The target was the plasmid maintenance system killer protein from Sphingobacteriaceae.

Target sequence: MKLIIEDHFLSEVAKGNPIGKSPYPIEILKIFKKRVFQIQQAKNSADLRQIKSLHFEKLKGKEYEGKYSIRLNIAYRIIFRIDENKSDKIEIICIEEINNHYS

Starting nanobody, numbered sequentially along the chain: QVQLQESGGGLVQPGGSLRLSCAASGFTFEDYYMYWVRQAPEKGLEWVSTISPDGSKTYYKESVKGRFTVSRDNAKNTLYLQMNSLKPEDAAQYYCATLLSKYITIDDLYRGQGTQVTVSS

Structure prediction before any mutation:
Amino acid sequence: MKLIIEDHFLSEVAKGNPIGKSPYPIEILKIFKKRVFQIQQAKNSADLRQIKSLHFEKLKGKEYEGKYSIRLNIAYRIIFRIDENKSDKIEIICIEEINNHYS
Amino acid sequence: QVQLQESGGGLVQPGGSLRLSCAASGFTFEDYYMYWVRQAPEKGLEWVSTISPDGSKTYYKESVKGRFTVSRDNAKNTLYLQMNSLKPEDAAQYYCATLLSKYITIDDLYRGQGTQVTVSS
């Protein structure tokens, strides 16, 4: 799938660029790069939903309306939305943040 | 045949404003999510803003929230970015962009040639 990483720090991590001070543990960034690769290889969001280890879920609550998550580990999640064009049904995964305080 | 043509860039002082436009043709503009992306010297491409096909949903990079406003006029096939309270950090080449299914392989968004925004005191 095509993806956009809206967070500049995470975008640079996905490209493999040096990024200075990290707000996340290094192990989280390693897993994040693996998740980016999995998203890029998936045909559509339905394929991602079939991978049980990702724990792909629609988030609840007003502040997360229309948003989804994929787990990095027990504590950390990628928060994203899906942009879908009306004519061709092409989906774009838009990664917004990594979050460790959703409950 | 698909064309995206950005305009409205220029030189402004810090705190100034610019309105960018993007004229679209060659596809059903009203059916597509549209994106603003930018590239500063020695930096990679950076997402700025997104707008849904009907214009009802807008999204912004955190550092531009409250300063930038994305809009569209589907009757004119035109995308806009109103940029207020401009900072030196906002200086970049700005592109409008979209993802089109007609291309065999798309690893990046389809973009216009861009328009330059320069902010200096």
């Amino acid at each position: 799938m095509k993806l956009i990483i809206e967070d500049h720090f995470l975008s640079e991590v996905a490209k493999g660029n040096p990024i200075g001070k990290s707000p996340y543990p290094i192990e989280i960034l390693k897993i994040f790069k693996k998740r980016v690769f999995q998203i890029q290889q998936a045909k559509n969001s339905a394929d991602l939903r079939q991978i049980k280890s990702l724990h792909f879920e629609k988030l609840k609550g007003k502040e997360y309306e229309g948003k989804y998550s994929i787990r990095l580990n027990i504590a950390y999640r990628i928060i994203f939305r899906i942009d879908e064009n009306k004519s061709d049904k092409i989906e774009i995964i838009c990664i917004e943040e990594i979050n460790n305080h959703y409950s | 045949q698909v064309q995206l043509q950005e305009s409205g860039g220029g030189l402004v002082q810090p705190g100034g404003s610019l309105r960018l436009s993007c004229a679209a043709s060659g596809f059903t503009f009203e059916d597509y999510y549209m994106y603003w992306v930018r590239q500063a010297p020695e930096k990679g491409l950076e997402w700025v803003s997104t707008i849904s096909p009907d214009g009802s949903k807008t999204y912004y990079k955190e550092s531009v929230k409250g300063r930038f406003t994305v809009s569209r006029d589907n009757a004119k096939n035109t995308l806009y970015l109103q940029m207020n309270s401009l900072k030196p950090e906002d200086a970049a080449q700005y592109y409008c962009a979209t993802l089109l299914s007609k291309y065999i392989t798309i690893d990046d968004l389809y973009r216009g040639q861009g328009t330059q925004v320069t902010v200096s005191s």

All structures and binding outcomes described here were computed predictions, with no experiments behind them.

The first candidate made the change D108I in CDR3 of the starting nanobody, where the aspartate only grazed the target's K2. With this change in place, the starting design was predicted to be much the better binder, and it remained the incumbent, the best design so far. The variant could not be placed reliably on the target. So faint a contact did not explain so large a loss, though the aspartate may have supported the loop's shape or offered a favorable charge near the lysine.

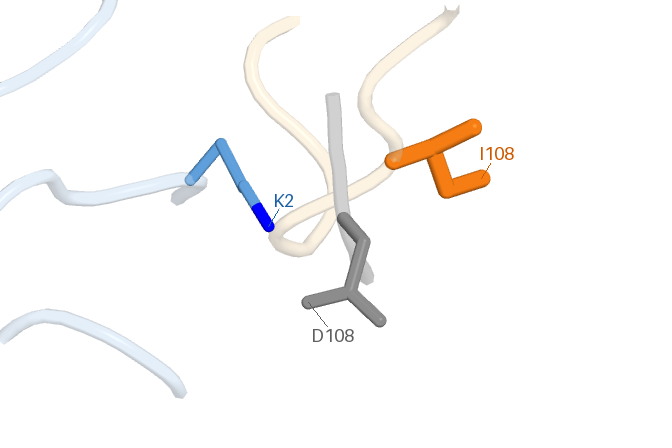
D108I is overlaid on the earlier pose near target K2, with the old side chain gray, the new one orange and the target blue. These views use one predicted model apiece and draw its polar contacts as dashes; the description keeps to bonds found in a majority of the models.

The next candidate carried D31S in CDR1. The aspartate rested against target K86 and S87, with a hydrogen bond to S87 and another from its backbone to that of K86. The D31S variant probably bound far less strongly, according to the prediction, and no dependable complex emerged. Serine could in principle have kept the backbone bond, which suggested that the aspartate's charge or shape mattered.

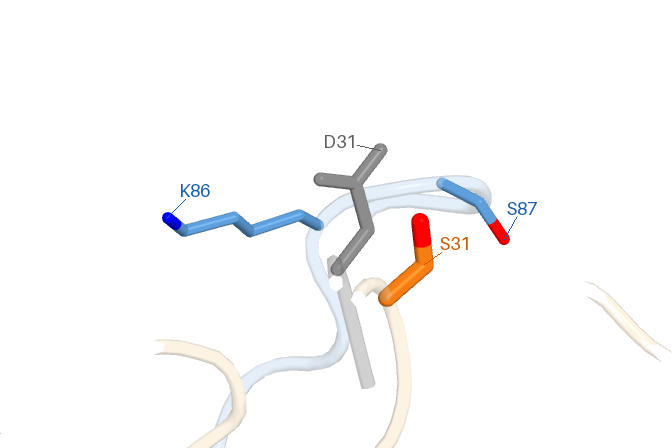
D31S is shown with target K86 and S87.

D107E lengthened a CDR3 aspartate that was linked to target K2 by a backbone hydrogen bond. In the modelling, D107E appeared to compromise binding, and the nanobody's position became uncertain. Since the charge was preserved, the extra methylene was the likely difficulty, perhaps because it displaced the carboxylate or altered the loop's conformation.

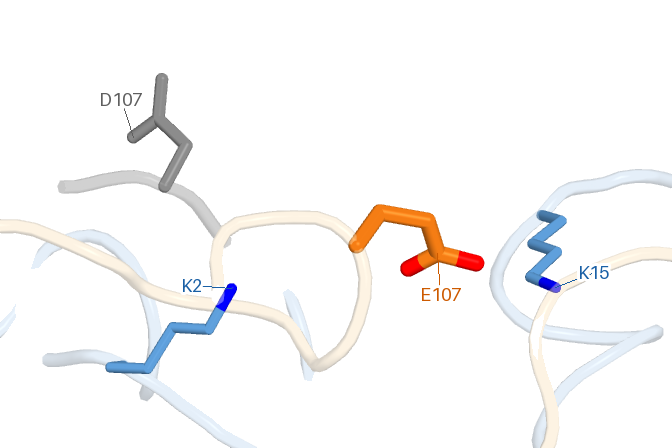
D107E is overlaid on the earlier pose beside target K2 and K15.

D31E made the same extension in CDR1, at the aspartate lying against target K86 and S87. Versus the incumbent, D31E was predicted to bind worse. It gave no trustworthy pose from which to read contacts. Negative charge alone seemed insufficient here, although the loss was smaller than with serine, as would be expected if charge supplied part of the benefit.

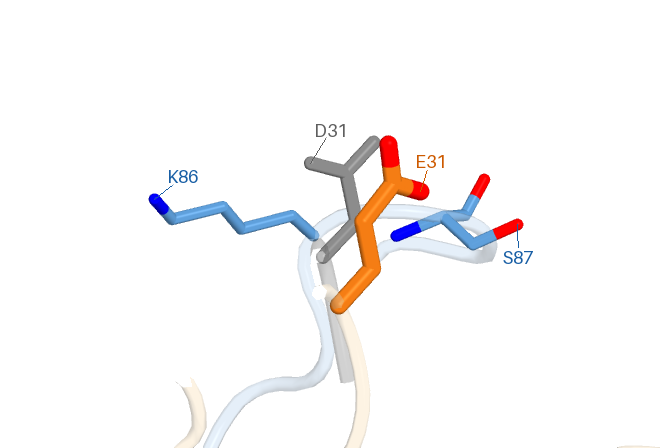
D31E is shown beside target K86 and S87.

S101R put a long, positive side chain in place of a CDR3 serine that just brushed target D88 and I90. When S101R was introduced into the incumbent, predicted binding declined. The model settled on no clear arrangement, so there was no evidence of a salt bridge to target D88. Arginine may simply have been too large for this part of the loop.

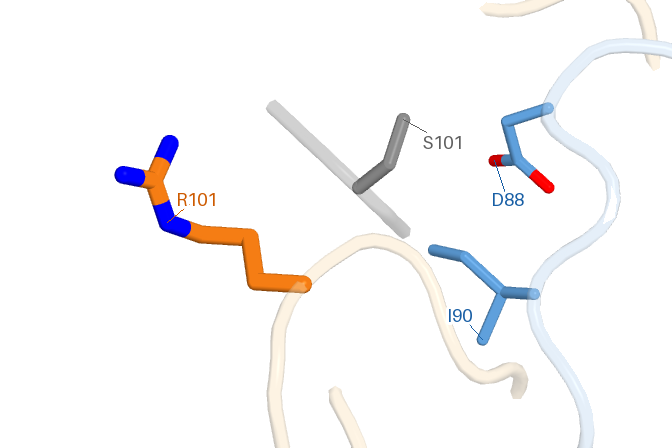
S101R is overlaid on the earlier pose near target D88 and I90.

Y33Q replaced a CDR1 tyrosine that lay against target D83 and E84 and had a backbone hydrogen bond to N85. Once this change was made, the incumbent was expected to be the better binder by a wide margin. The variant's binding mode was unresolved. Glutamine presumably gave up the ring's packing without placing its amide where it could compensate.

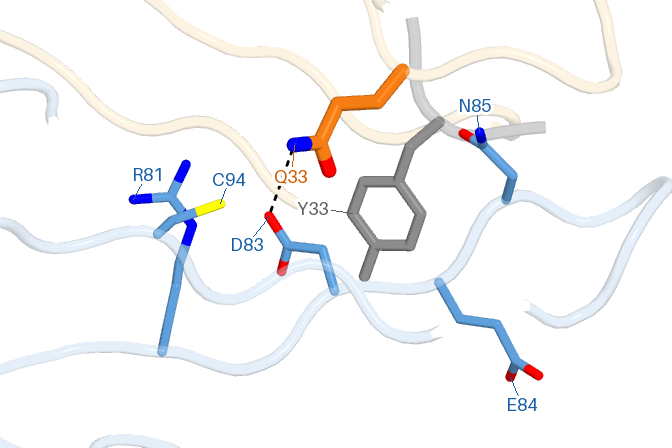
Y33Q is shown among target R81, D83, E84, N85 and C94.

Another candidate paired Y33S with S101G, removing both the ring beside target D83 and E84 and the small side chain near target D88 and I90. This variant probably bound less strongly, by the computed ranking, and it lacked a credible docked structure. Lost tyrosine packing was a plausible cause, but the effects of the two changes could not be separated.

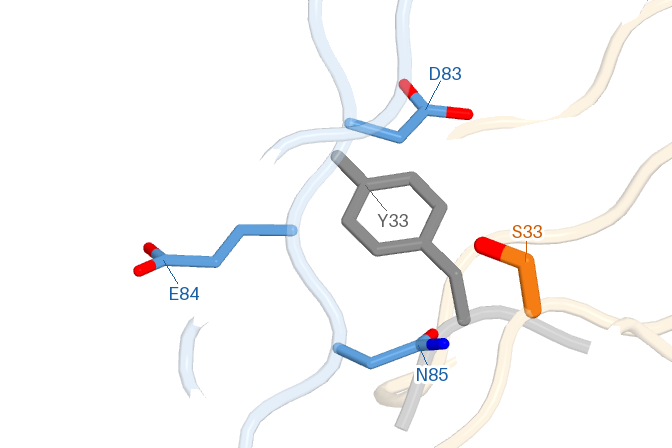
Y33S is shown with target D83, E84 and N85.

Y32N altered the neighboring CDR1 tyrosine, which touched target N85, S87 and D88 and hydrogen-bonded to D88. As computed, Y32N appeared to weaken binding. No reliable contacts could be assigned to the asparagine, which was probably too short to cover the same stretch of the target.

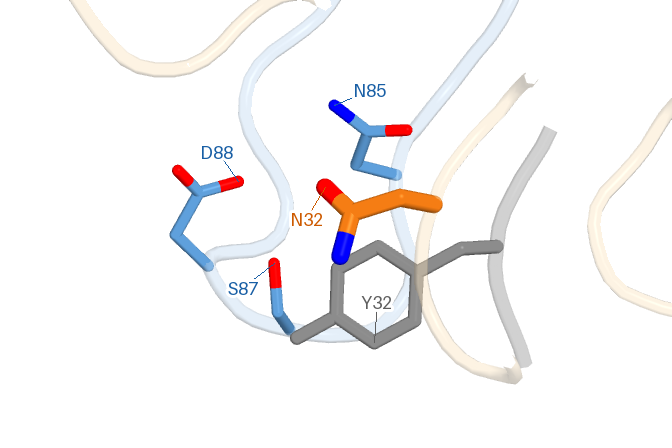
Y32N is shown with target N85, S87 and D88.

L99E placed an acid in CDR3, where leucine nestled against target K2, I90 and I92 and had a backbone hydrogen bond to N85. Compared with the incumbent, L99E bound worse in the prediction, and its placement was doubtful. Any attraction to the lysine was likely outweighed by the cost of pulling a carboxylate out of water and setting it against two isoleucines.

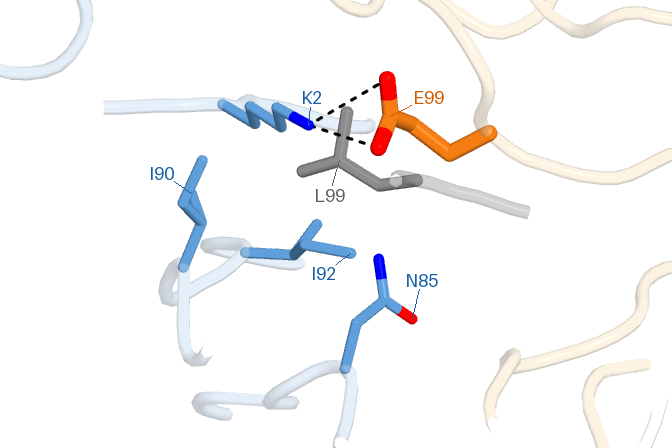
L99E is shown among target K2, N85, I90 and I92.

D31I put a branched hydrocarbon in place of the aspartate that hydrogen-bonded with target K86 and S87. When D31I entered the incumbent, modelled binding fell sharply, leaving no well-defined complex. Isoleucine offered neither a charge nor a side-chain hydrogen bond, which probably made it a poor partner for this polar target loop.

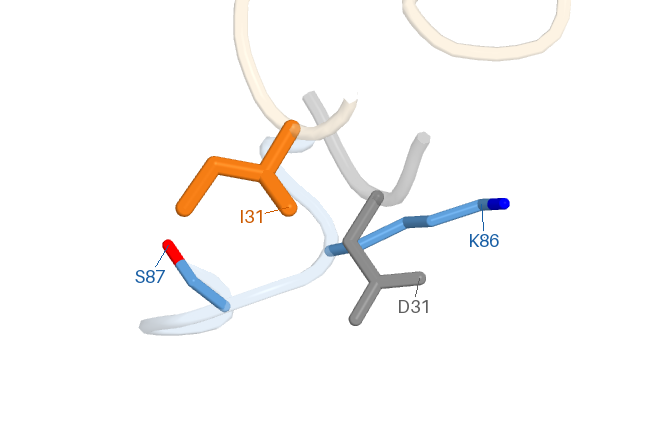
D31I is shown next to target K86 and S87.

Y59R changed a CDR2 tyrosine that leaned on target R81. With Y59R in place, the incumbent was outperformed as a predicted binder, and this candidate succeeded it. The arginine formed salt bridges with target E6 and D83 and made close contact with E6, R81 and C94. It also brought a positive charge near target R81, which lost its hydrogen bond with the nanobody's T50. Pairing with two acids apparently more than repaid those costs.

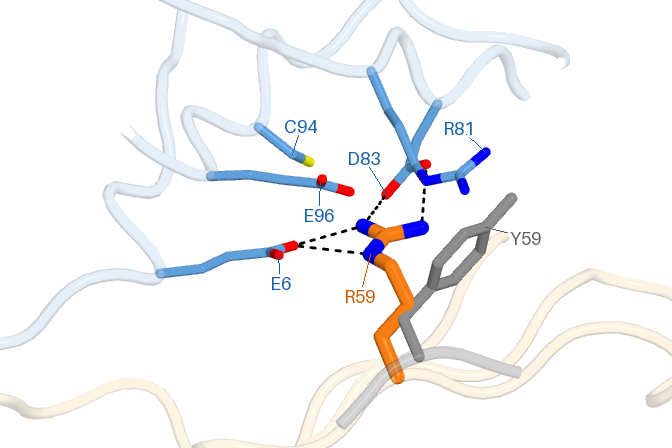
Y59R is shown with target E6, R81, D83, C94 and E96.

On the incumbent now carrying Y59R, D31Y replaced the aspartate that still sat against target K86 and S87 and shared a backbone hydrogen bond with K86. The D31Y variant was predicted to bind far less strongly, and it could not be positioned with any certainty. Like serine and isoleucine, tyrosine removed the negative charge, again suggesting that a compact acid suited the spot beside the target's lysine.

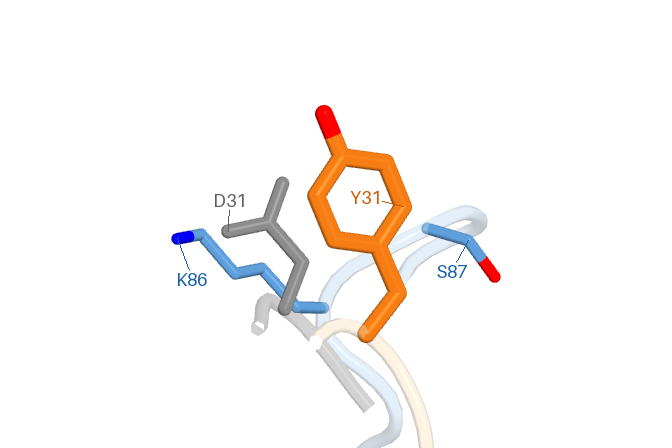
D31Y is shown alongside target K86 and S87.

The next candidate combined Y33N and I104S. The tyrosine lay against target D83 and E84 with a backbone hydrogen bond to N85, while the CDR3 isoleucine had no consistent contact with the target. In the calculations, the pair appeared to boost binding greatly, and both changes were carried forward with Y59R.

The new N33 kept the backbone bond to target N85 and added hydrogen bonds to N85 and the backbone of E84, while S104 paired its backbone with that of target L3. The nanobody also shifted on the target. Its E46 met target H8, its L99 reached target I4, and its S101 gained a backbone hydrogen bond to target K2. In exchange, its Y32 lost both packing and hydrogen bonding with target D88, and its Y35 lost a hydrogen bond to target D83. Asparagine may have had a reach that glutamine and serine did not match, and S104 may have let CDR3 lie closer to the target strand, but neither change was tested alone.

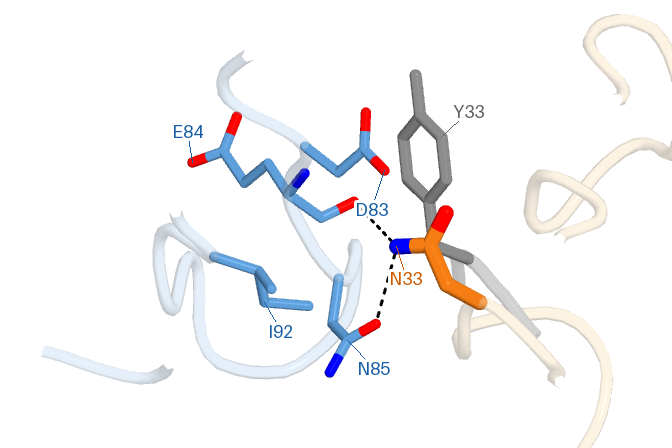
Y33N is shown with target D83, E84, N85 and I92.

N33R and R59Y came together in the following candidate. The asparagine hydrogen-bonded to target E84 and N85, while the arginine bridged to target E6 and D83 and touched R81 and C94. Versus the incumbent, this candidate was computed to bind far worse, with no convincing pose. Tyrosine could not form the salt bridges, and arginine was probably too long for the asparagine's hydrogen bonds, though each change's share of the loss was unknown.

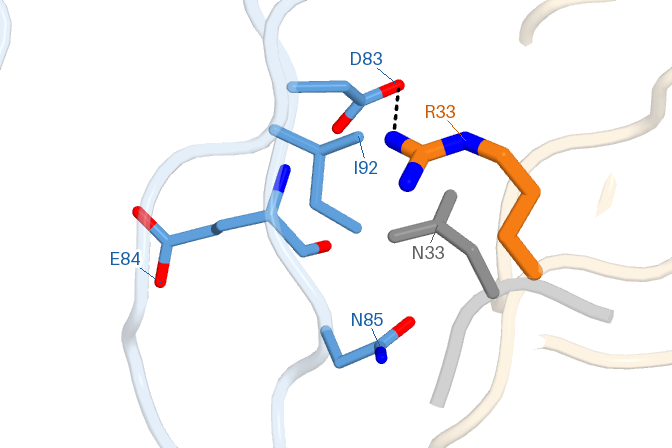
N33R is shown near target D83, E84, N85 and I92.

S101I altered the CDR3 serine that now had a backbone hydrogen bond to target K2. When S101I was introduced into the incumbent, predicted binding dropped steeply. The isoleucine pressed against target D88 and I90, and the nanobody's Y35 regained its hydrogen bond to target D83, but position 101 no longer bonded to target K2. The branched side chain may have forced the loop away from a backbone arrangement worth more than the added packing.

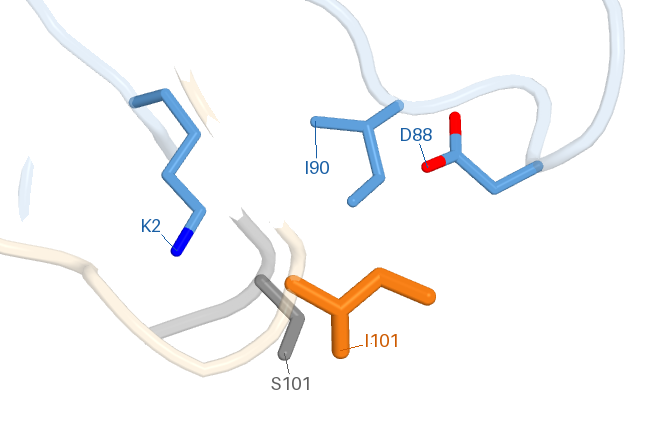
S101I is shown with target K2, D88 and I90.

S101G removed the side chain from that same serine, the one with a backbone hydrogen bond to target K2. With S101G in place, the incumbent was surpassed in predicted binding, and the change was kept. Glycine retained the bond to K2, while target S87 switched its hydrogen bond from the nanobody's D31 to its Y32. Glycine's small size and backbone freedom may have eased the loop's fit. Its earlier appearance in a losing candidate had involved Y33S and a different background, so the two results did not conflict.

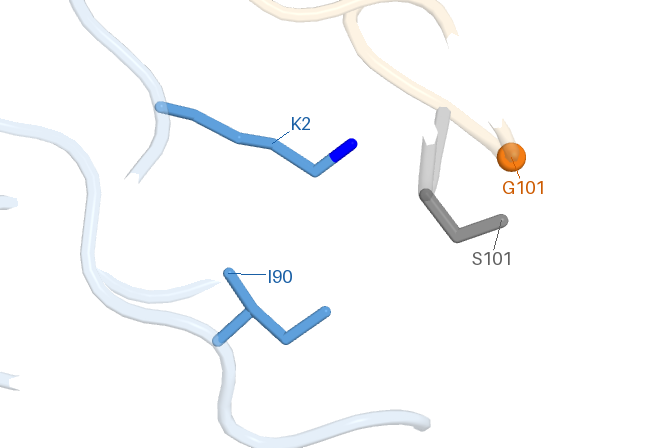
S101G is shown with target K2 and I90.

This candidate was the best overall. It carried Y33N, Y59R, S101G and I104S, had a confidently modelled interface, and was predicted to bind far better than the starting nanobody.

Final sequence: QVQLQESGGGLVQPGGSLRLSCAASGFTFEDYNMYWVRQAPEKGLEWVSTISPDGSKTRYKESVKGRFTVSRDNAKNTLYLQMNSLKPEDAAQYYCATLLGKYSTIDDLYRGQGTQVTVSS

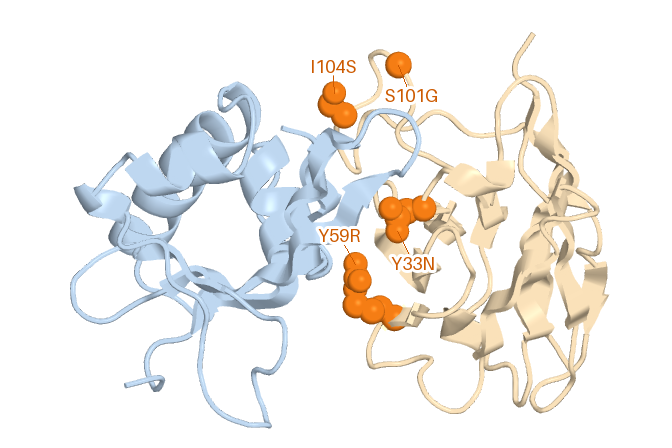
The whole final complex is shown with the target pale blue, the nanobody pale orange and the side chains that differ from the start as orange spheres.

The predictions favored a binder that engaged two stretches of this target, K2 to E6 and R81 to S87. In the nanobody's CDR1, they preferred aspartate at 31 beside target K86, tyrosine at 32 against target N85, and asparagine at 33, tested only together with S104, to hydrogen-bond with target E84 and N85. In CDR2 they favored arginine at 59, reaching target E6 and D83 despite the nearby R81. Hydrophobic contact centered on target I4, which met the nanobody's Y35, W47 and L99, although only the leucine was varied. In CDR3, small residues at 101 and 104 accompanied backbone hydrogen bonds from G101 and Y103 to target K2 and from S104 to target L3.

The predictions disfavored bulk at nanobody position 101, an acid at 99, asparagine at 32, glutamine at 33 and every replacement tried for D31. In the starting design they also preferred aspartate to glutamate at 107 and to isoleucine at 108, so neither a conservative change nor a lightly contacting position was necessarily safe. Overall, they favored polar side chains of closely matched length around a small hydrophobic patch, with CDR3 free to bring its backbone up to the target's strand.